The target, a ribonuclease P protein component from unclassified Acidobacteriota: MDKLLRRSDFKRVYAGGAKVVGRYLVIFALAGDGEMRRLGITATRKIGGAVVRNRARRRIRELARSREALLEGWGGEIVVNVRRACAEVAWNALAEDFERCVKRARTAPRPPVS

The starting binder, a nanobody: QVQLQESGGGLVQAGGSLRLSCAASGRTDDLIAMAWFRQTPGKEREFVAAIFWSDGDTLYADSVKGRLTISRGNAKNTVSLQMNVLKPDDTAVYYCAALVLEDDAFNRYWGQGTQVTVSS

Folding the sequences together gives this model.
């Protein structure tokens, strides 16, 4: 899955994307044309210091890589907003939460009323 | 919690103009963006426009570029949607939304909506 690099791309996904709330993360997903997929990851200073934030990002990148098959047939842009416990929670608990959220995000047509 | 109050909807003839307003109140310390969405019966809610609080950046759906303008209002935590050259296709319930960083997560809040009706 390619990376979202530009601040404007993050903003577009935040503004228009469907929001899916997980236990350890929140996903914003903006469906696109075609099958290209891009991932952005945000970790605010409210979840911890740089070490904590970098660990959370690495865990999400690994899940996005290893679980990309869940997005087969879907194209668009995803921003994962990591929550406080994302860096430290047991791997299988984080993986289950990620998988559940991705499955919901791919079927969400437009931003729901939250 | 965040509460949103829309105002300014109504009936207008095609080619006319309307200005919507929305005020956010409550826990708005970390307001990230405010936005407008719209919905017609039987269709999904669609994005219209957004403005980001820290830098004033704006985004528009392609369908409304050049006709609708989002801006910050004079009052704290308010936005306006200036709607020009209105078409019958713009008829919808317009919803204000606020994106807020609460604790460790981005949350989106919705207003109750305001009806805009454009007659031909």
């Amino acid at each position: 899955m390619d990376k979202l690099l530009r601040r404007s791309d993050f903003k577009r996904v935040y503004a228009g994307g469907a929001k899916v709330v997980g236990r350890y993360l929140v996903i914003f997903a903006l469906a696109g044309d075609g099958e290209m997929r891009r991932l952005g990851i945000t970790a605010t200073r409210k979840i911890g210091g740089a070490v904590v934030r970098n660990r959370a990002r690495r865990r999400i990148r690994e899940l996005a890589r290893s679980r990309e098959a869940l997005l087969e047939g879907w194209g668009g842009e995803i921003v994962v907003n990591v929550r406080r416990a994302c860096a430290e929670v047991a791997w299988n608990a984080l993986a289950e939460d990620f998988e559940r959220c991705v499955k919901r995000a791919r079927t969400a047509p437009r931003p729901p009323v939250s | 919690q965040v509460q949103l109050q829309e105002s300014g909807g109504g009936l207008v003839q095609a080619g006319g103009s309307l200005r919507l307003s929305c005020a956010a109140s409550g826990r708005t310390d970390d307001l990230i963006a405010m936005a407008w969405f719209r919905q017609t019966p039987g269709k999904e809610r669609e994005f219209v426009a957004a403005i980001f609080w820290s830098d004033g950046d704006t985004l528009y759906a392609d369908s409304v570029k050049g006709r609708l303008t989002i801006s910050r209002g004079n009052a704290k935590n308010t936005v306006s949607l200036q709607m020009n050259v209105l078409k019958p296709d713009d008829t919808a319930v317009y919803y204000c939304a606020a994106l807020v960083l609460e604790d460790d997560a981005f949350n989106r809040y919705w207003g109750q909506g305001t009806q805009v009706t454009v007659s031909s």

The site spans a target helix bearing Arg7, Lys11, Arg12, Tyr14 and Ala15, strand residues including Val26, Phe28 and Asn81, a basic patch of Lys46, Arg83 and Arg84, and the proline-rich tail. The nanobody meets it with its CDR loops and one framework face. Numbering is sequential along each chain, not by an antibody scheme.

All structures and outcomes here are computed, not measured. Each mutant is built on and compared with the reference, the best design so far.

## Mutant 1: Tyr109→Gly

Does Tyr109→Gly make the nanobody a weaker binder?

Prediction: Yes, weaker. In CDR3, Tyr109 only grazes target Ser114, and glycine makes no lasting contact. Framework Glu44 also stops resting against target Arg110. With so little direct contact at stake, the ring may matter more for supporting the loop.

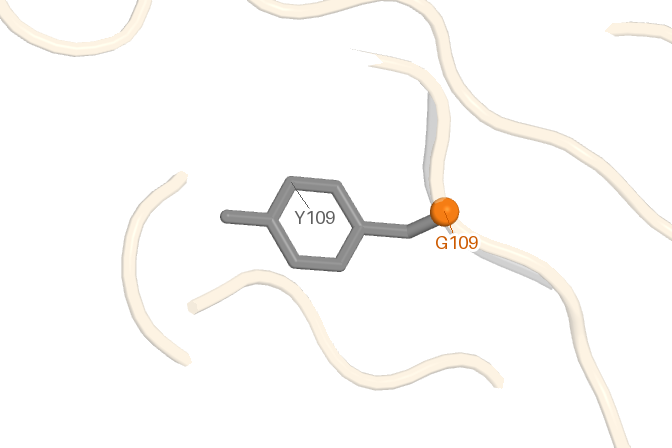
Tyr109→Gly, with no target residue near enough to draw; close-ups show old side chains in gray, new ones in orange and target residues in blue. Dashes in these pictures mark polar contacts in a single prediction; the description keeps to bonds found in a majority of the models.

## Mutant 2: Leu59→Arg and Phe106→Thr

Do Leu59→Arg and Phe106→Thr give better affinity than the reference has?

Prediction: No, far poorer. CDR2's Leu59 lies against target Lys11 and Arg12, while CDR3's Phe106 nestles among target Tyr14, Phe28, Thr44 and Asn81. The mutant cannot be placed reliably on the target. Charge repulsion at 59 or the missing ring at 106 could each be responsible.

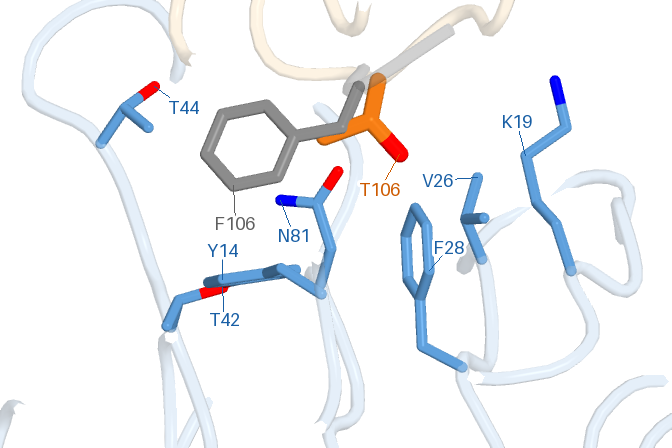
Phe106→Thr, laid onto the reference's pose, near target Tyr14, Phe28, Thr44 and Asn81.

## Mutant 3: Leu59→Trp

Does Leu59→Trp weaken or strengthen binding?

Prediction: It weakens it greatly, leaving the binding position uncertain. Leucine fits against the carbon stems of target Lys11 and Arg12. Tryptophan is also hydrophobic, but its broad, rigid ring may not fit there.

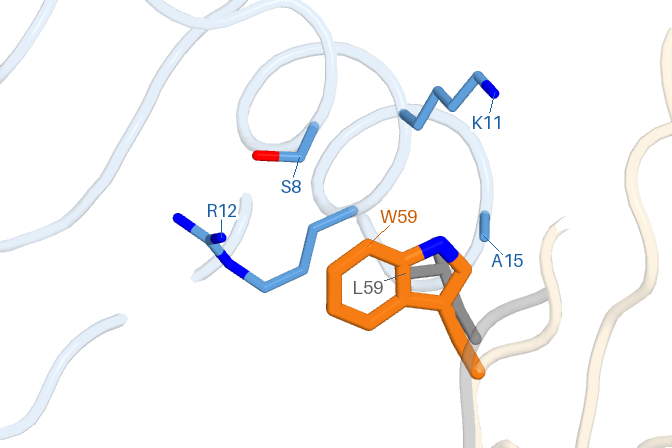
Leu59→Trp beside target Lys11 and Arg12.

## Mutant 4: Asp104→Leu

Should you worry that Asp104→Leu might wreck binding?

Prediction: Yes, binding worsens sharply, and no dependable complex emerges. CDR3's Asp104 forms a salt bridge with target Arg83 and a hydrogen bond to the backbone of target Arg84. Leucine can do neither, which suggests this basic patch prefers a polar or acidic partner.

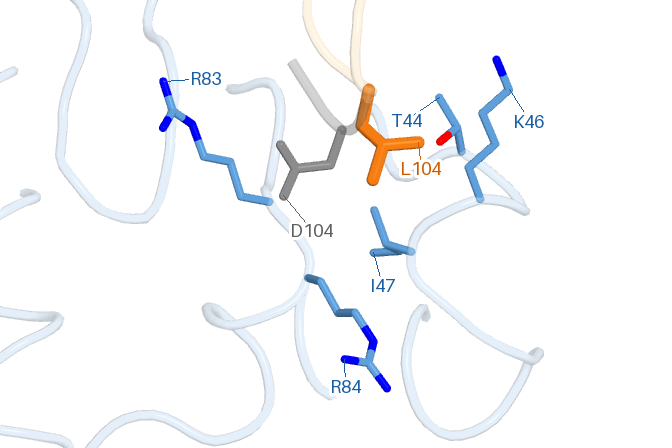
Asp104→Leu beside target Arg83 and Arg84.

## Mutant 5: Arg108→His

What verdict does Arg108→His earn?

Prediction: Very unfavourable; binding drops, and the docking is unreliable. CDR3's Arg108 hydrogen-bonds to the target backbone at Tyr14 and Gly17, while its own backbone bonds to target Ser114. Histidine is probably too short to reproduce arginine's reach.

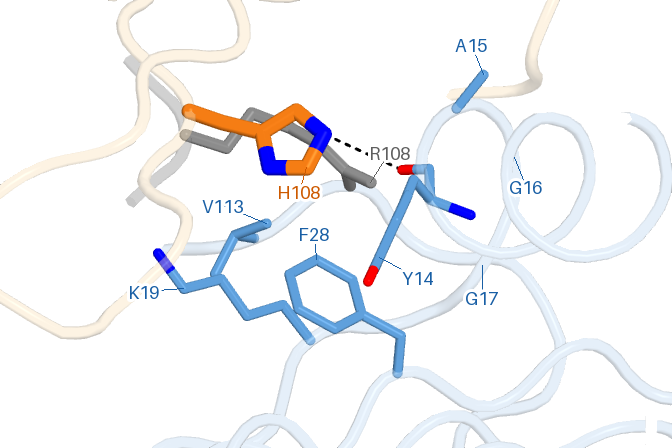
Arg108→His near target Tyr14 and Gly17.

## Mutant 6: Phe52→Ala

Is the nanobody a weaker binder with Phe52→Ala?

Prediction: Yes, much weaker. Phe52 in CDR2 covers target Lys11 and Ala15. Alanine's methyl group would leave a gap over the helix, which may be why the mutant finds no convincing position.

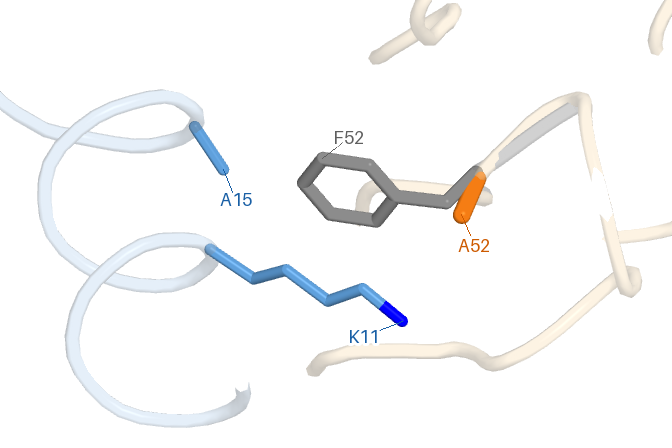
Phe52→Ala, laid onto the reference's pose, near target Lys11 and Ala15.

## Mutant 7: Leu101→Thr and Arg108→Pro

Do Leu101→Thr and Arg108→Pro improve on the reference's affinity?

Prediction: No, affinity is far poorer, with no trustworthy arrangement of the chains. CDR3's Leu101 leans on target Thr44 and Lys46, and threonine offers less nonpolar surface. Proline cannot donate Arg108's hydrogen bonds and constrains the loop. Their separate effects are unknown.

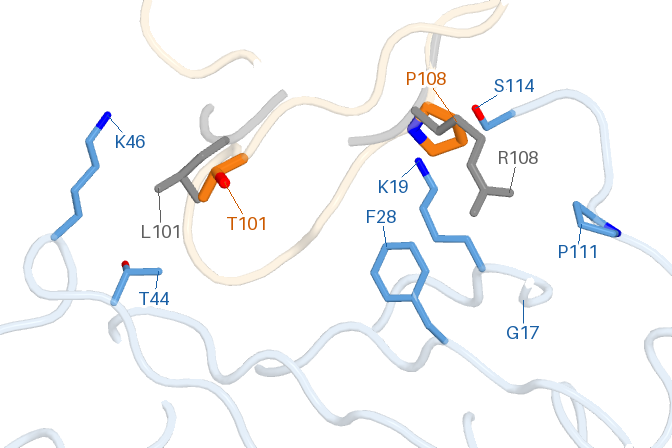
Leu101→Thr and Arg108→Pro, laid onto the reference's pose, near target Gly17, Thr44, Lys46 and Ser114.

## Mutant 8: Leu101→Lys

Does Leu101→Lys loosen or tighten binding?

Prediction: It loosens it greatly, and the model cannot settle on a complex. Lysine replaces leucine's branched, nonpolar contact with target Thr44 and Lys46, and brings a positive charge near the latter. Either could hurt.

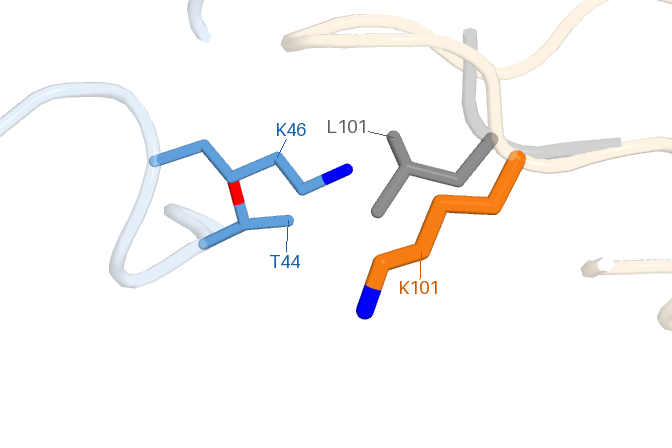
Leu101→Lys beside target Thr44 and Lys46.

## Mutant 9: Asp57→Gln and Asn107→Asp

Are Asp57→Gln and Asn107→Asp cause for concern?

Prediction: Yes, binding is far worse and its geometry unclear. Neutral glutamine cannot keep the salt bridge from CDR2's Asp57 to target Lys11. CDR3's Asn107 only brushes target Lys19, where an acid might seem welcome. The lost bridge is a plausible cause, but neither change is tested alone.

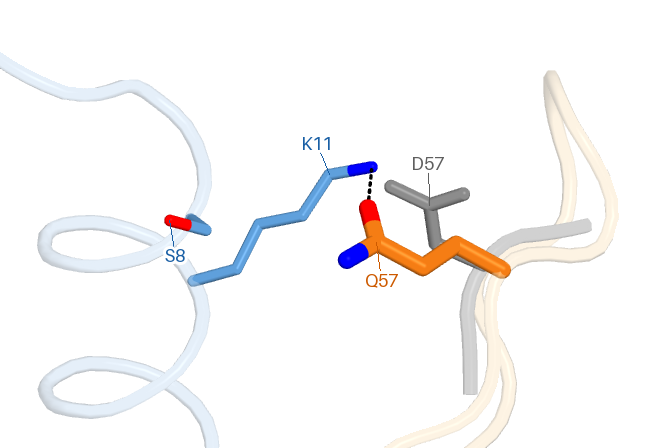
Asp57→Gln near target Ser8 and Lys11.

## Mutant 10: Asp104→Glu and Phe106→Tyr

How would you judge Asp104→Glu together with Phe106→Tyr?

Prediction: Favourable; binding goes up. The longer Glu104 reaches target Ile47 and stays against Arg83 and Arg84, though without aspartate's salt bridge and hydrogen bond. Tyr106 keeps target Tyr14 and Phe28 and its own backbone bond to Asn81, but leaves Thr44.

Elsewhere, binder Ala105 gains target Val26, Asp103 loses its salt bridge to target Arg84, and Trp110 parts from target Val113. These mixed shifts do not clearly explain the gain, and neither change can claim it alone. Both enter the reference.

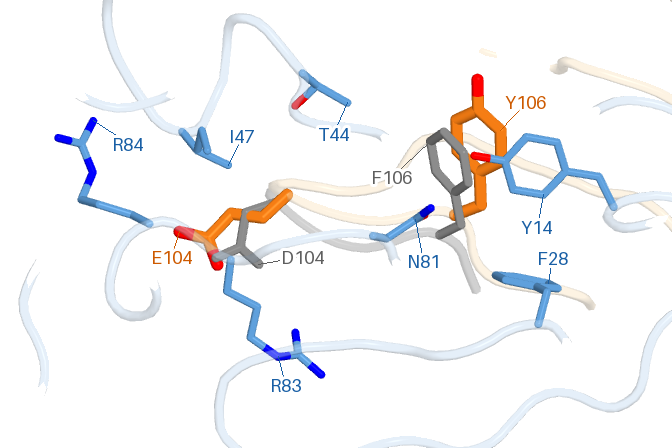
Asp104→Glu and Phe106→Tyr among target Tyr14, Phe28, Ile47, Asn81, Arg83 and Arg84.

## Mutant 11: Tyr106→His

Does Tyr106→His make this a weaker binder?

Prediction: Yes, far weaker, with no credible docking. Tyr106 sits against the rings of target Tyr14 and Phe28. Histidine is smaller and more polar, so it probably fills this aromatic patch less well.

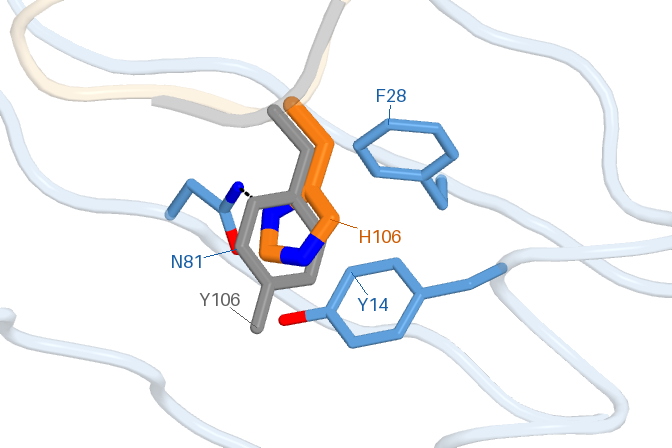
Tyr106→His beside target Tyr14, Phe28 and Asn81.

## Mutant 12: Ala33→Leu

Does Ala33→Leu offer better affinity than the reference?

Prediction: Yes, better. Ala33 in CDR1 makes no persistent contact, whereas leucine reaches target Tyr14 and Ala15, apparently filling spare room with nonpolar surface. Binder Phe52 gives up target Ala15, and framework Arg45 gains target Pro111. Leu33 joins the reference.

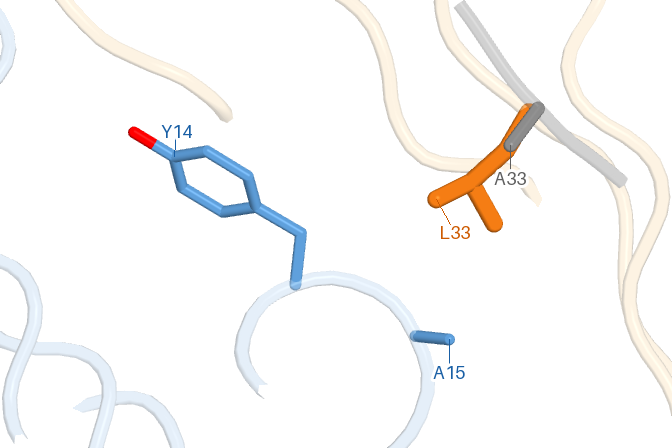
Ala33→Leu beside target Tyr14 and Ala15.

## Mutant 13: Leu99→Phe

Does Leu99→Phe strengthen or weaken binding?

Prediction: It weakens it severely, and the nanobody's placement becomes doubtful. CDR3's Leu99 touches target Tyr14 and Phe28, as binder Tyr106 does. Another ring may overcrowd that shared space.

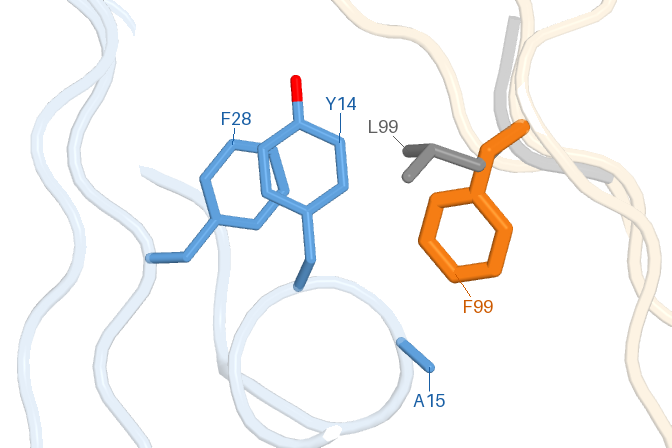
Leu99→Phe near target Tyr14, Ala15 and Phe28.

## Mutant 14: Ala105→Gly

Might Ala105→Gly spoil binding?

Prediction: Yes, it worsens considerably. CDR3's Ala105 touches target Val26, and glycine holds no contact. Neighbouring Glu104 loses target Ile47 and Arg83, a cost apparently not offset by a new salt bridge from binder Asp103 to target Lys46. The methyl group may both supply contact and steady the loop.

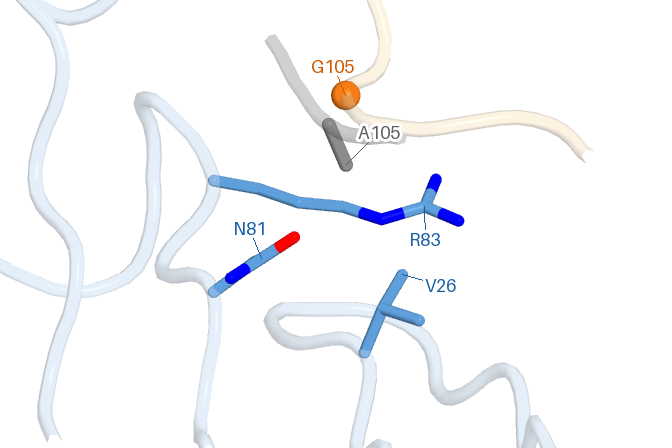
Ala105→Gly near target Val26, Asn81 and Arg83.

## Mutant 15: Arg108→Tyr

What is the verdict on Arg108→Tyr?

Prediction: Strongly unfavourable; binding falls, and the complex is poorly defined. Tyrosine is longer than histidine, but its lone hydroxyl seems unable to replace arginine's bonds to the target backbone at Tyr14 and Gly17.

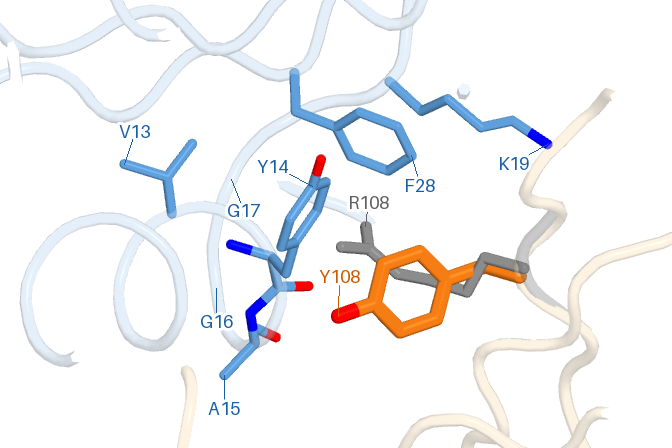
Arg108→Tyr, laid onto the reference's pose, near target Tyr14 and Gly17.

## Mutant 16: Arg108→Phe

Does Arg108→Phe leave the nanobody binding more weakly?

Prediction: Yes, much more weakly, without a reliable fit. Phenylalanine's side chain has no hydrogen-bond donor for target Tyr14 and Gly17. Every replacement tried here points to a need for arginine's long, flexible chain and donor-rich tip.

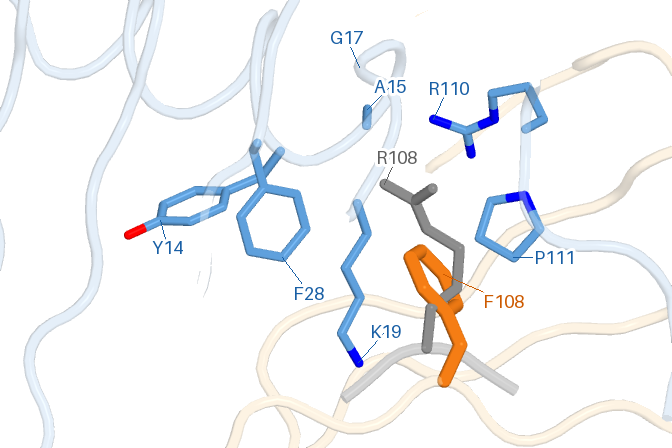
Arg108→Phe near target Tyr14 and Gly17.

## Mutant 17: Phe52→Glu

Does Phe52→Glu raise affinity above the reference's?

Prediction: No, it is far lower, and the binding mode is unresolved. Phe52 rests on target Lys11, so an acid looks reasonable, but binder Asp55 and Asp57 already pair with that lysine. As with alanine, losing the broad nonpolar ring is the likely problem.

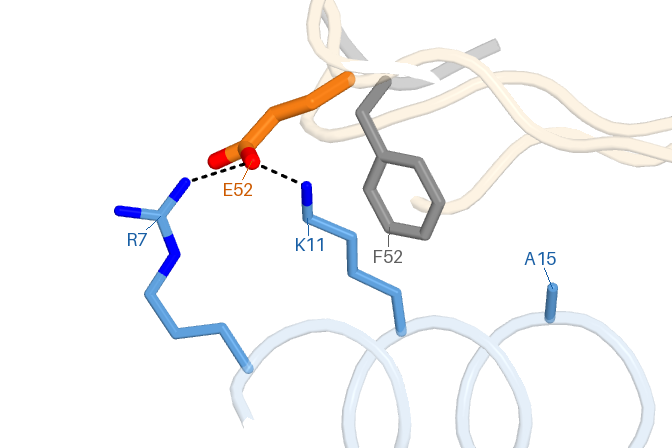
Phe52→Glu near target Arg7, Lys11 and Ala15.

## Mutant 18: Ala105→Val

Does Ala105→Val weaken or strengthen the interaction?

Prediction: It strengthens it. Valine keeps alanine's contact with target Val26 and adds Asn81 and Arg83, while binder Tyr106 settles against target Asn81. The trend from glycine through alanine to valine suggests a small hollow that rewards filling. Val105 is carried into the reference.

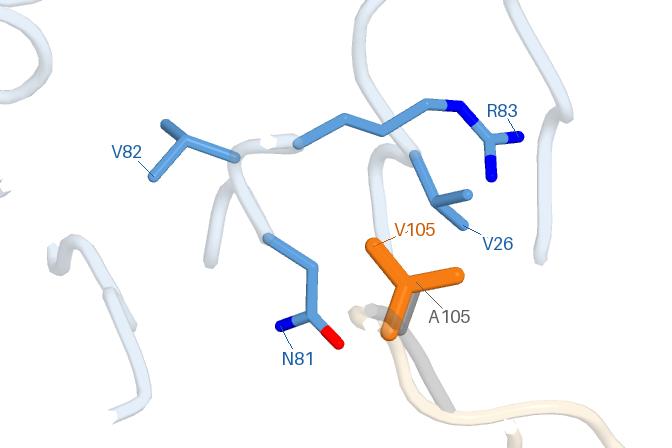
Ala105→Val among target Val26, Asn81 and Arg83.

## Mutant 19: Asp103→Ile and Tyr106→Trp

Should Asp103→Ile with Tyr106→Trp worry you?

Prediction: Yes, binding worsens greatly. At CDR3 position 103, either residue only skims target Lys46. Trp106 keeps target Tyr14, Phe28 and the backbone bond to Asn81, but trades side-chain contact with Asn81 for Thr42. Binder Leu101 loses target Thr44, and Glu44 loses target Arg110. The bigger ring may displace the loop, or the lost negative charge may matter; this mutant cannot separate them.

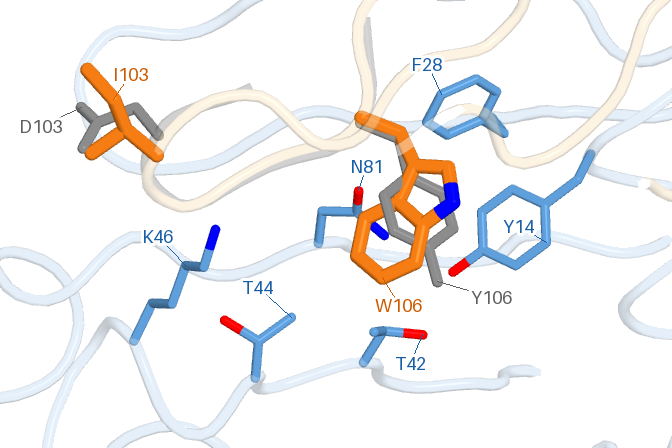
Asp103→Ile and Tyr106→Trp near target Tyr14, Phe28, Thr42, Lys46 and Asn81.

## What the target wants

The best design is mutant 18, which carries Ala33→Leu, Asp104→Glu, Ala105→Val and Phe106→Tyr. It is predicted to bind far better than the starting nanobody, with a confidently modelled interface.

Its sequence: QVQLQESGGGLVQAGGSLRLSCAASGRTDDLILMAWFRQTPGKEREFVAAIFWSDGDTLYADSVKGRLTISRGNAKNTVSLQMNVLKPDDTAVYYCAALVLEDEVYNRYWGQGTQVTVSS

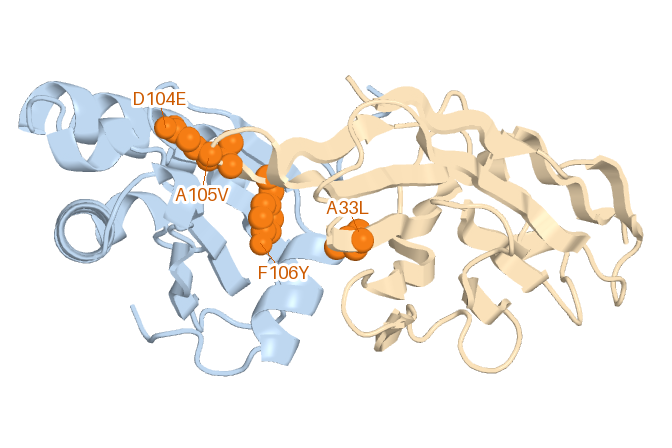
The whole final complex, with the target pale blue, the binder pale orange and the side chains that differ from the start as orange spheres.

The predictions favor closely fitted nonpolar side chains around target Tyr14, Ala15, Val26 and Phe28: leucine at binder positions 33 and 99, valine at 105, and a six-membered ring at 106, where tyrosine arrives together with Glu104. Binder Phe52, Leu59 and Leu101 cover the carbon stems of the target's basic residues.

The modelled polar contacts favor Arg108 for the target backbone at Tyr14 and Gly17, and an acid at 104 beside target Arg83 and Arg84. Binder Asp55 and Asp57 pair with target Lys11, and Asp30 with Lys46, although none of these three is tested alone. Framework Phe37, Glu44, Arg45, Tyr95 and Trp110 hold the target's tail.

The predictions argue against replacing Arg108, putting bulky rings at 59 or 99, shrinking the ring at 52 or 106, making 104 hydrophobic, and using glycine at 105 or 109. They also disfavor charge at 52 and 101: even on this basic target, a nearby lysine may be better met by a well-fitted nonpolar side chain.